Designing an antibody Fv against a Paraglaciecola toxin

The target is a toxin from Paraglaciecola sp. MB-3u-78: MKYKLHQEAIEDLKEIGRYTLKHHGKNQRNIYLQGINKHFESLADMPLMGRPRNEIKEGYYSSEYKKHVIFYLIQENFIEVLGVLHETMLPERHL

The starting antibody Fv is: VH: EVQLVQSGAEVKEPGSSVKVSCKASGGILKLRAFSWVRQAPGQGLEWMGVISLLARTINYAQKFQGRVTITADESTTTVYMELSSLRSDDTALYYCARLEVVPIDEDSYVAWLSPWGQGTLVTVSS VL: AIRMTQSPSSLSASVGDRVTITCRASQSIGYNLNWYQQKPGKAPKVLIYGADVLQSGVPSRFSGSGSGTDFTLTISRLQPEDFATYYCQQSTITSSSFGGGTKVEIK

Predicted structure:
């Protein structure tokens, strides 16, 4: 199964990359972004490994990679990545 | 990509309320956060509050606590700010802006406002 | 609430000048400091976020520095389009405050 990125997720990755490049250098940015992309591939292969998030919106799933939380939808033949957010934005961090 | 379009200018009487809308297009409202910022004529920027739709939190600046209400409607992709008990010194441009957040390490992040709506002039007549 | 003290409140400069604007927080804010530019009749736009990260499309003559309580915005060679008002902002996901602004005027 494949994955597709919503435009918002593309923008999230660009900002993550820009900050990481500035503060950690090119090699660390590349390693971090490659790790996120490999995680997308894992989610596409096993879409139900993520956590259901129907309390946020019906059909939403999330999965953590380091301090990021990936939100996605499961479609018939692919997953759609909706955003790559920071864990502090999750509702459980604000109880 | 993401655009914030605000409702039109309003003229209000003292003691009334105003509700300004901010329609977000091209984005996923439920995963994002939005702030309201105002600017009185000839004055600086004044932060009013933030709604985080993902975190389900709302925070207000102390100055506006009790008078401001920030809400959102996912079905119309619109965020609202309502200011009650209006006074002449509430005359200002009211901006909405989206909160961007990027992690910087394991325990910290940076947050900033981009993009901004075009602003809504609210005039409180005396 | 964190108070942001921005200085100067205004300055006059010529095209080509190096301009420095400072911002001080009432308590340590780490790198949580942003710089915005606002031209008359326009919404603010972010120039620099996280103290020193230049936003996409912002000219390289803009730079930011500092951490903790003391921050600086520098314009290395002022251009005609840089005459504007500049604001610093501290921001978290739950709160924010702006400095008072610095109006940069043509000399």
């Amino acid at each position: 199964m494949k994955y597709k990125l919503h435009q918002e997720a593309i923008e999230d990755l660009k900002e993550i990359g820009r900050y990481t490049l500035k503060h950690h250098g090119k090699n660390q940015r590349n390693i971090y972004l490659q790790g996120i992309n490999k995680h997308f591939e894992s989610l596409a292969d096993m879409p139900l490994m993520g956590r259901p998030r129907n309390e946020i919106k019906e059909g939403y799933y999330s999965s953590e990679y380091k301090k990021h939380v990936i939100f996605y939808l499961i479609q018939e033949n692919f997953i759609e990545v909706l955003g790559v957010l920071h864990e502090t934005m999750l509702p459980e961090r604000h109880l | 990509e993401v655009q914030l379009v605000q409702s039109g200018a309003e003229v209000k009487e003292p003691g009334s309320s105003v509700k300004v809308s901010c329609k977000a297009s091209g984005g996923i409202l439920k995963l994002r956060a939005f702030s309201w910022v105002r600017q009185a004529p000839g004055q600086g920027l004044e932060w009013m509050g933030v709604i985080s739709l993902l975190a389900r939190t709302i925070n207000y600046a102390q100055k506006f606590q009790g008078r401001v209400t920030i809400t959102a409607d996912e079905s119309t992709t619109t965020v609202y700010m309502e200011l009650s008990s209006l006074r002449s010194d509430d005359t200002a441009l009211y901006y909405c802006a989206r909160l961007e957040v990027v992690p910087i390490d394991e325990d910290s992040y940076v947050a900033w406002l981009s993009p901004w709506g075009q602003g809504t002039l609210v005039t409180v007549s005396s | 609430a964190i108070r942001m003290t921005q200085s100067p409140s205004s300055l006059s400069a010529s095209v080509g000048d190096r301009v420095t604007i400072t911002c001080r927080a009432s308590q340590s804010i780490g790198y949580n400091l942003n710089w915005y530019q606002q031209k008359p009749g326009k919404a603010p736009k972010v120039l620099i976020y996280g103290a020193d990260v230049l936003q996409s499309g912002v000219p390289s003559r803009f730079s930011g520095s500092g951490s903790g309580t003391d921050f600086t915005l520098t314009i290395s060679r002022l251009q005609p389009e840089d005459f504007a008002t500049y604001y610093c902002q501290q921001s978290t996901i739950t709160s924010s405050s702006f400095g008072g602004g610095t109006k940069v005027e043509i000399k």

Binder residues are marked HC (heavy chain) or LC (light chain), numbered sequentially along each chain; unmarked residues belong to the target. The site includes a helix running from acidic E8, E11, D12 and E15 to R18, Y19, K22 and H23, a hydrophobic patch of I56, Y60, F71, L82 and L85, and the stretch from H86 to H94. All structures and outcomes here are computed predictions, with no experiment to confirm them. Each mutant is built on and compared with the running best, initially the starting Fv.

1. Problem: What follows from HC K30R in CDR-H1 together with LC V53D in CDR-L2? Solution: The mutant is inferior by the score. HC R30 still touches I56 and adds a hydrogen bond to its backbone. LC D53 trades the valine's contacts with R18 and Y19 for a salt bridge to K22, and takes over the H23 hydrogen bond from LC D52. Lost packing may outweigh the polar gains, but neither substitution is tested alone.

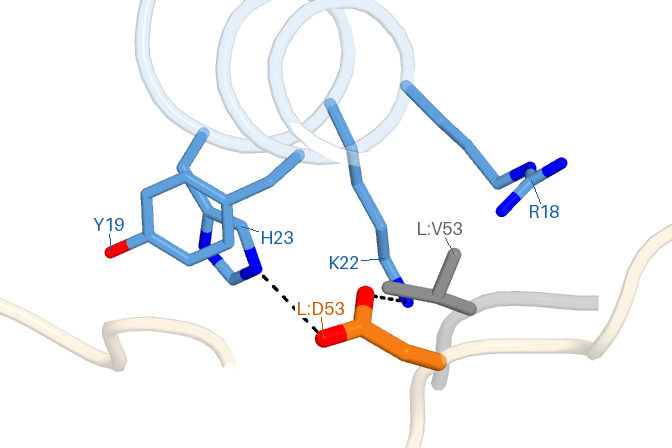
LC V53D beside target R18, Y19, K22 and H23, with the old side chain gray, the new one orange and target residues blue. Throughout, dashed lines are the polar contacts of just the one model drawn; the description keeps to bonds found in a majority of the models.

2. Problem: How does HC L54I in CDR-H2 fare? Solution: It is predicted to impair binding. Both isomers meet I56, F71 and M89, but isoleucine exchanges P91 for L85 and L90. Elsewhere, HC T57 loses H94 and HC V102 loses E15, although the CDR-H3 backbone gains hydrogen bonds to Y19. Leucine's shape may suit this surface better.

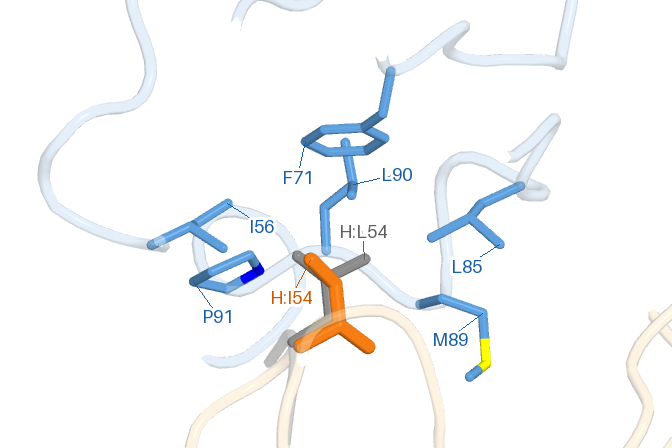
HC L54I among target I56, F71, L85, M89, L90 and P91.

3. Problem: What about HC L31I in CDR-H1? Solution: This substitution is expected to reduce affinity. Either side chain rests against Y60, F71, L82 and L85, and the mutant even adds contacts elsewhere, with E8 and L90. The contacts do not explain the decline.

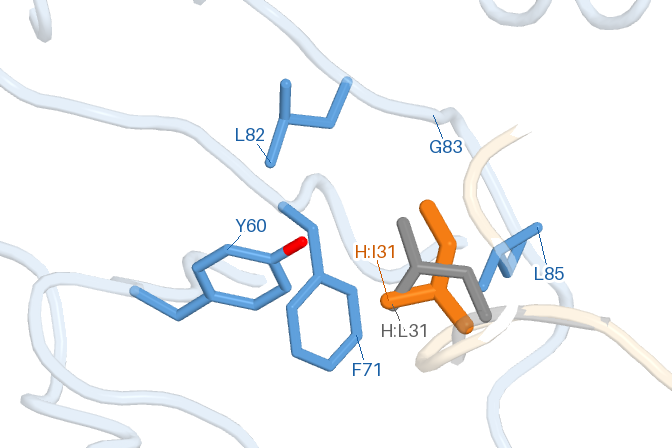
HC L31I with target Y60, F71, L82 and L85.

4. Problem: What does HC I28S do in the same loop? Solution: By the score, the mutant is inferior. Isoleucine lies against H6 and L82, whereas serine offers only a backbone hydrogen bond to E8. HC V102 also loses Y19. A new salt bridge from HC D107 to K67 apparently cannot offset the missing nonpolar contact.

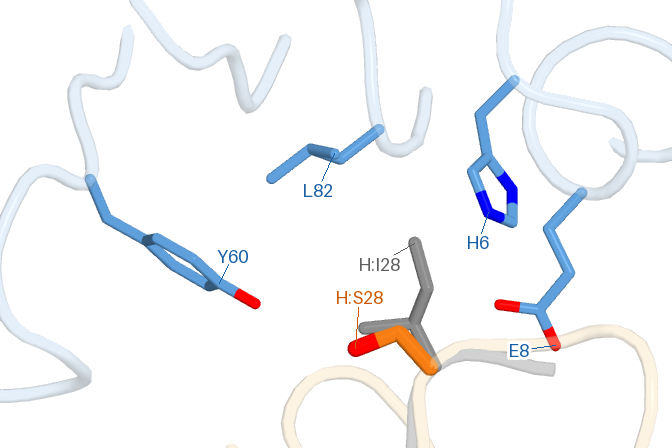
HC I28S near target H6, E8, Y60 and L82.

5. Problem: What happens when HC L54I is paired with LC S56E in CDR-L2? Solution: The pair is predicted to impair binding. HC I54 again swaps P91 for L85 and L90. LC E56 forms a salt bridge with R18, which serine only grazes, but also brings negative charge close to E11. Since HC L54I is unfavorable alone, the glutamate's own effect remains unclear.

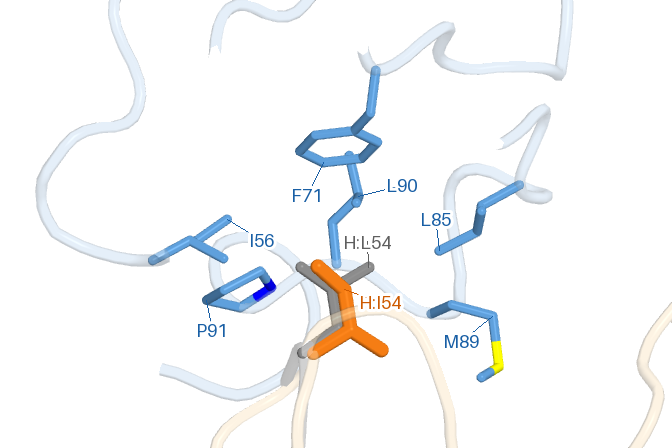
HC L54I surrounded by target I56, F71, L85, M89, L90 and P91.

6. Problem: How do HC G26Y in CDR-H1 and HC R98A in CDR-H3 act together? Solution: They are expected to reduce affinity greatly. Tyrosine leans on E8, which glycine scarcely reaches, but alanine removes the arginine's salt bridge to that same residue. Losing a charge partner for the acidic helix is a plausible cause, though the two effects cannot be separated.

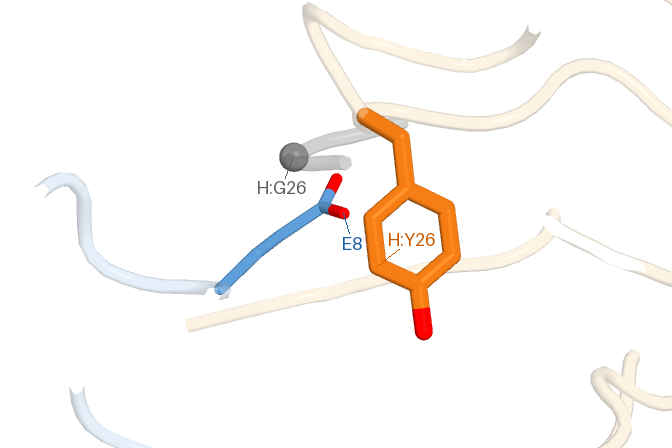
HC G26Y next to target E8.

7. Problem: What is the effect of HC K30I in CDR-H1? Solution: The mutant is superior by the score and becomes the running best. Lysine contacts only I56, while isoleucine also reaches Y60, so a branched nonpolar side chain probably suits the hydrophobic patch. HC I28 gains a backbone hydrogen bond to E8 and HC Y109 meets H86, although HC L31 loses L85.

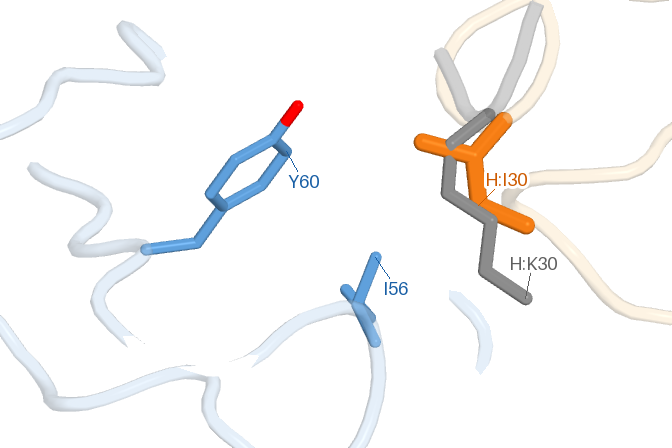
HC K30I with target I56 and Y60.

8. Problem: How does the interface respond to HC S52R in CDR-H2? Solution: The substitution is predicted to impair binding. Serine only brushes M89, and arginine adds a hydrogen bond to the T88 backbone. However, HC L54 loses P91, and both HC A55 and HC T57 lose H94. Accommodating the longer side chain may unseat its neighbors.

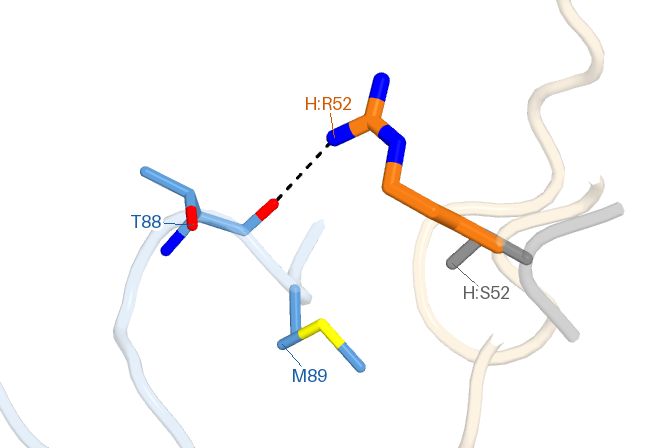
HC S52R beside target T88 and M89.

9. Problem: What comes of HC L31W in CDR-H1? Solution: The mutant is far inferior by the score. Tryptophan retains leucine's contacts with Y60, F71 and L82 and adds L85, while a salt bridge between HC E74 and K57 disappears. The large ring may fit the patch awkwardly. Taken with HC L31I, this suggests that shape matters here beyond hydrophobicity.

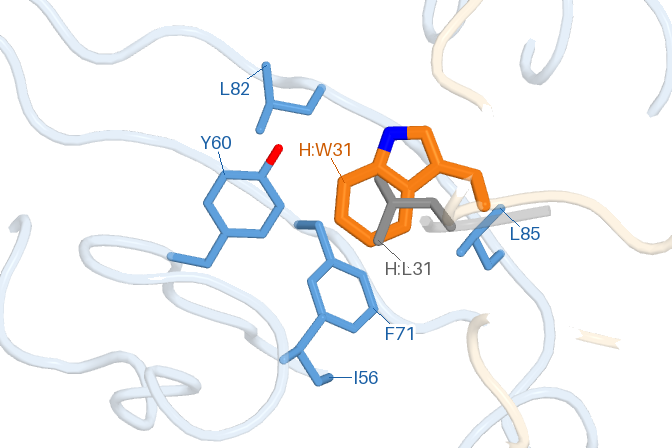
HC L31W among target I56, Y60, F71, L82 and L85.

10. Problem: Where does LC I93L in CDR-L3 leave the design? Solution: Predicted binding is essentially unchanged, and the substitution is not kept. Leucine preserves isoleucine's contact with T88 and adds M89. This position seems to accept either isomer.

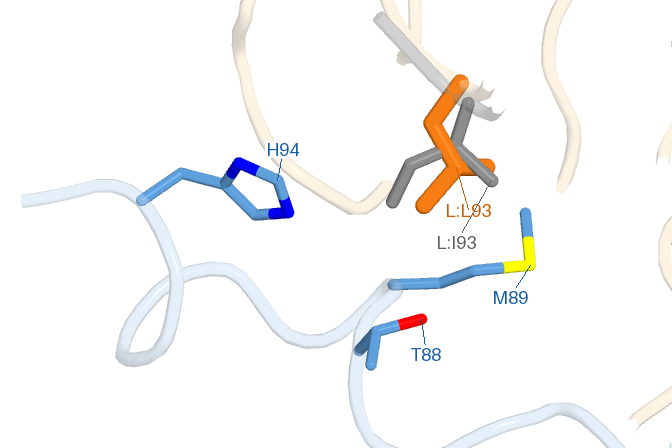
LC I93L near target T88, M89 and H94.

11. Problem: What does HC A55Y do in CDR-H2? Solution: It is expected to reduce affinity sharply. Alanine makes a backbone-to-backbone hydrogen bond with M89 and sits against H94. Tyrosine instead bonds to the backbones of T88 and M89 and lies on M89 and L90. Both it and HC T57 lose H94, suggesting that the loop's close approach depends on a small residue.

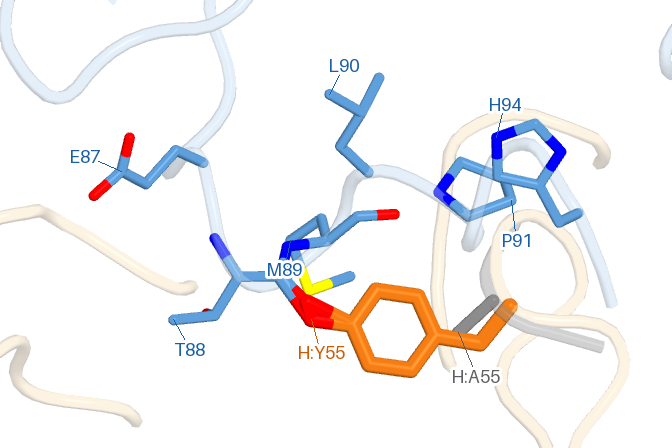
HC A55Y with target T88, M89, L90 and H94.

12. Problem: What results from HC V102K in CDR-H3 plus LC V53Y in CDR-L2? Solution: The pair is predicted to impair binding severely. HC V102 covers E15, I16 and Y19, but lysine keeps only E15, without forming a salt bridge. LC Y53 retains Y19 and K22 but loses R18. Both valines may fit the helix better than their larger replacements, though neither substitution can be singled out.

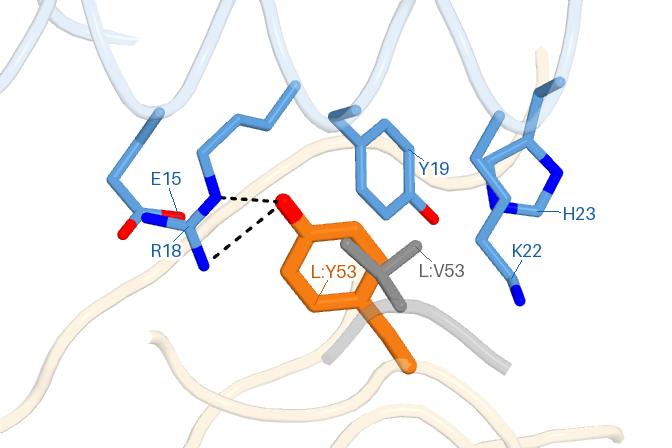
LC V53Y alongside target E15, R18, Y19, K22 and H23.

13. Problem: How do HC E106D and HC W112F, both in CDR-H3, fare? Solution: They are predicted to improve binding, and both join HC K30I in the running best. Each side chain shrinks while keeping its character: aspartate largely withdraws from K67, and phenylalanine from E15. LC Q55 gains a hydrogen bond to E15. These contacts do not clearly explain the gain or show which substitution supplies it.

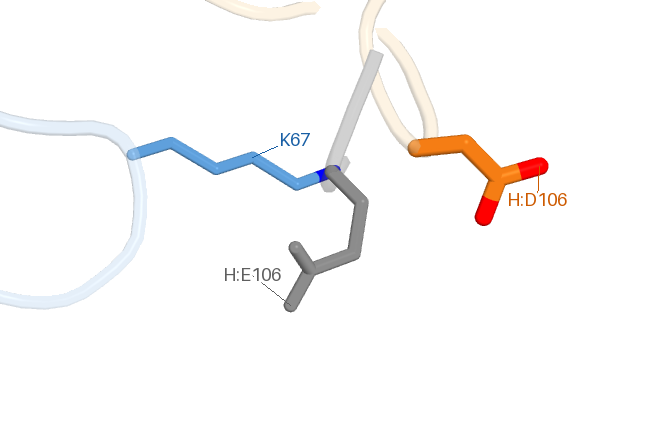
HC E106D next to target K67.

14. Problem: What follows from HC E100R in CDR-H3? Solution: It is expected to enhance affinity and enters the running best. Glutamate places negative charge near D12, whereas arginine forms salt bridges with D12 and E15. HC F112 now rests on E15, while LC Y49 and LC Q55 lose hydrogen bonds to it. Turning repulsion into attraction probably outweighs those losses.

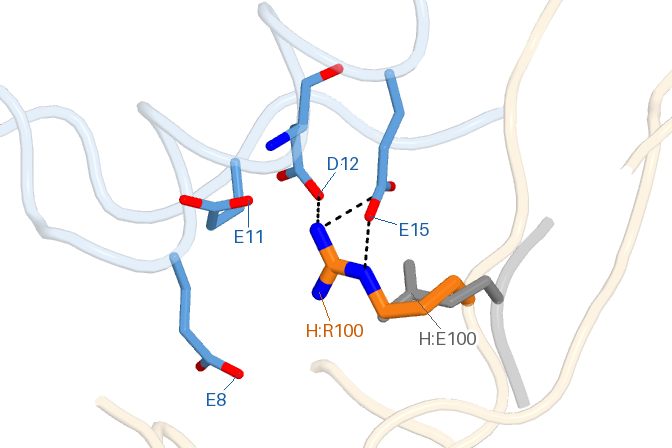
HC E100R with target E8, E11, D12 and E15.

15. Problem: What happens with HC R32Y in CDR-H1 and HC R100E in CDR-H3? Solution: By the score, this mutant is far inferior. It removes the arginines that pair with E8, D12 and E15. Its placement on the target is too uncertain for new contacts to be described. Undoing HC E100R likely contributes, but the tyrosine's share is unknown.

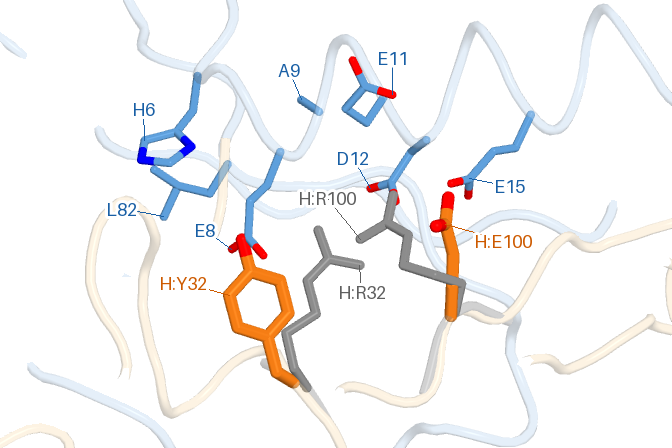
HC R32Y and HC R100E, laid onto the earlier design's pose, near target E8, E11, D12 and E15.

16. Problem: What is the effect of LC L54T in CDR-L2? Solution: The mutant is about level by the score, so the running best stands. Leucine and threonine both merely skim R18, which probably leaves little to gain or lose.

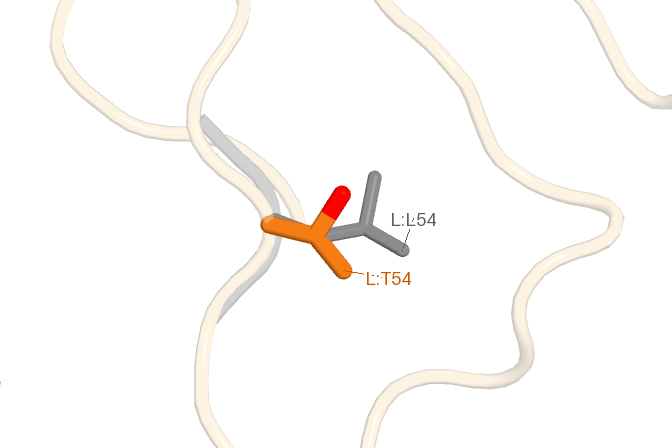
LC L54T, with no target residue close enough to be drawn.

17. Problem: How do HC V110I in CDR-H3 and LC I93W in CDR-L3 combine? Solution: Expected affinity stays about the same, and neither is carried forward. HC I110 touches Y19 just as valine does. Tryptophan settles against T88, M89 and H94, which LC I93 hardly reaches in the running best, while HC R32 loses its packing against E8. The added bulk brings no evident net benefit.

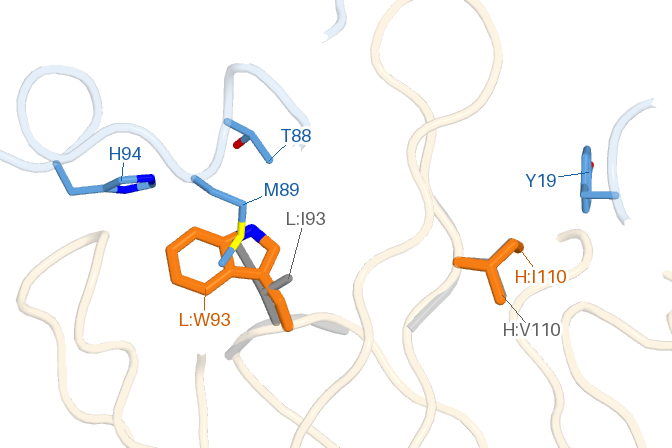
LC I93W and HC V110I with target Y19, T88, M89 and H94.

18. Problem: What does HC I28S do in the present running best? Solution: It is again predicted to impair binding. Isoleucine already makes the backbone hydrogen bond to E8, so serine simply gives up H6 and L82. The same result in two backgrounds supports a role for this nonpolar side chain.

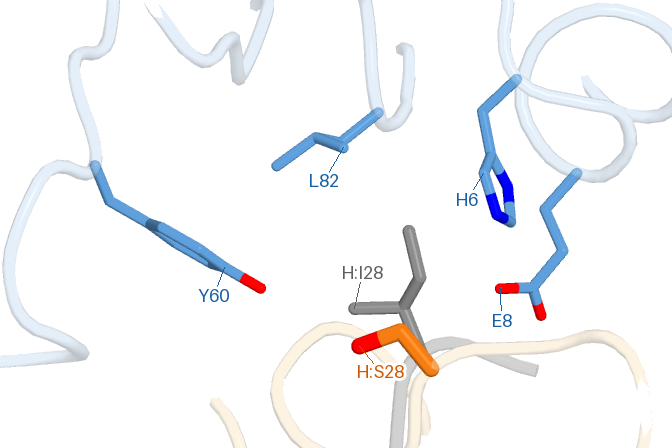
HC I28S beside target H6, E8, Y60 and L82.

The overall best is mutant 14, which carries HC K30I, HC E100R, HC E106D and HC W112F. It is far superior to the start by the score, and its interface is predicted with confidence.

Its sequence is: VH: EVQLVQSGAEVKEPGSSVKVSCKASGGILILRAFSWVRQAPGQGLEWMGVISLLARTINYAQKFQGRVTITADESTTTVYMELSSLRSDDTALYYCARLRVVPIDDDSYVAFLSPWGQGTLVTVSS VL: AIRMTQSPSSLSASVGDRVTITCRASQSIGYNLNWYQQKPGKAPKVLIYGADVLQSGVPSRFSGSGSGTDFTLTISRLQPEDFATYYCQQSTITSSSFGGGTKVEIK

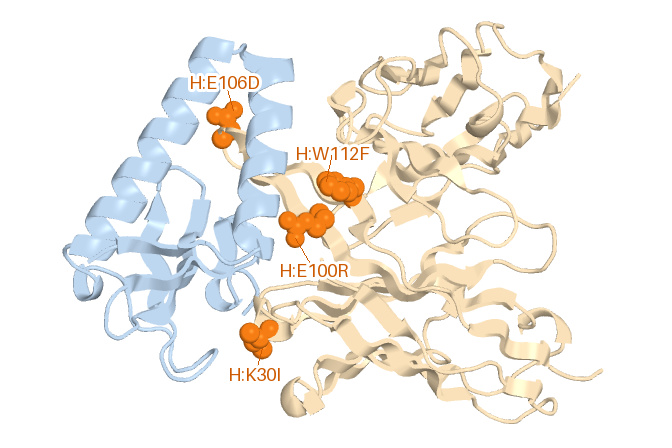
The whole final complex, with the target pale blue, the binder pale orange and side chains that differ from the start as orange spheres.

What does this target want from a binder? The predictions favor positive charge facing the acidic helix: HC R32, HC R98 and HC R100 together pair with E8, D12 and E15. The evidence is cleanest for HC R100, the only one tested alone. At the hydrophobic patch, they favor aliphatic side chains of particular shapes, namely HC I28, HC I30, HC L31 and HC L54. Beside M89 and H94, they favor the small HC S52 and HC A55. The shorter HC D106 and HC F112 are supported only as a pair, as is keeping HC V102 and LC V53 against the helix.

The predictions argue against an acidic residue near D12, serine in place of HC I28, isoleucine in place of either patch leucine, and bulky replacements for HC L31, HC S52 or HC A55. LC L54 and LC I93 tolerate the substitutions tried without benefit. New hydrogen bonds or salt bridges generally fail to improve predicted binding here when they cost existing nonpolar packing.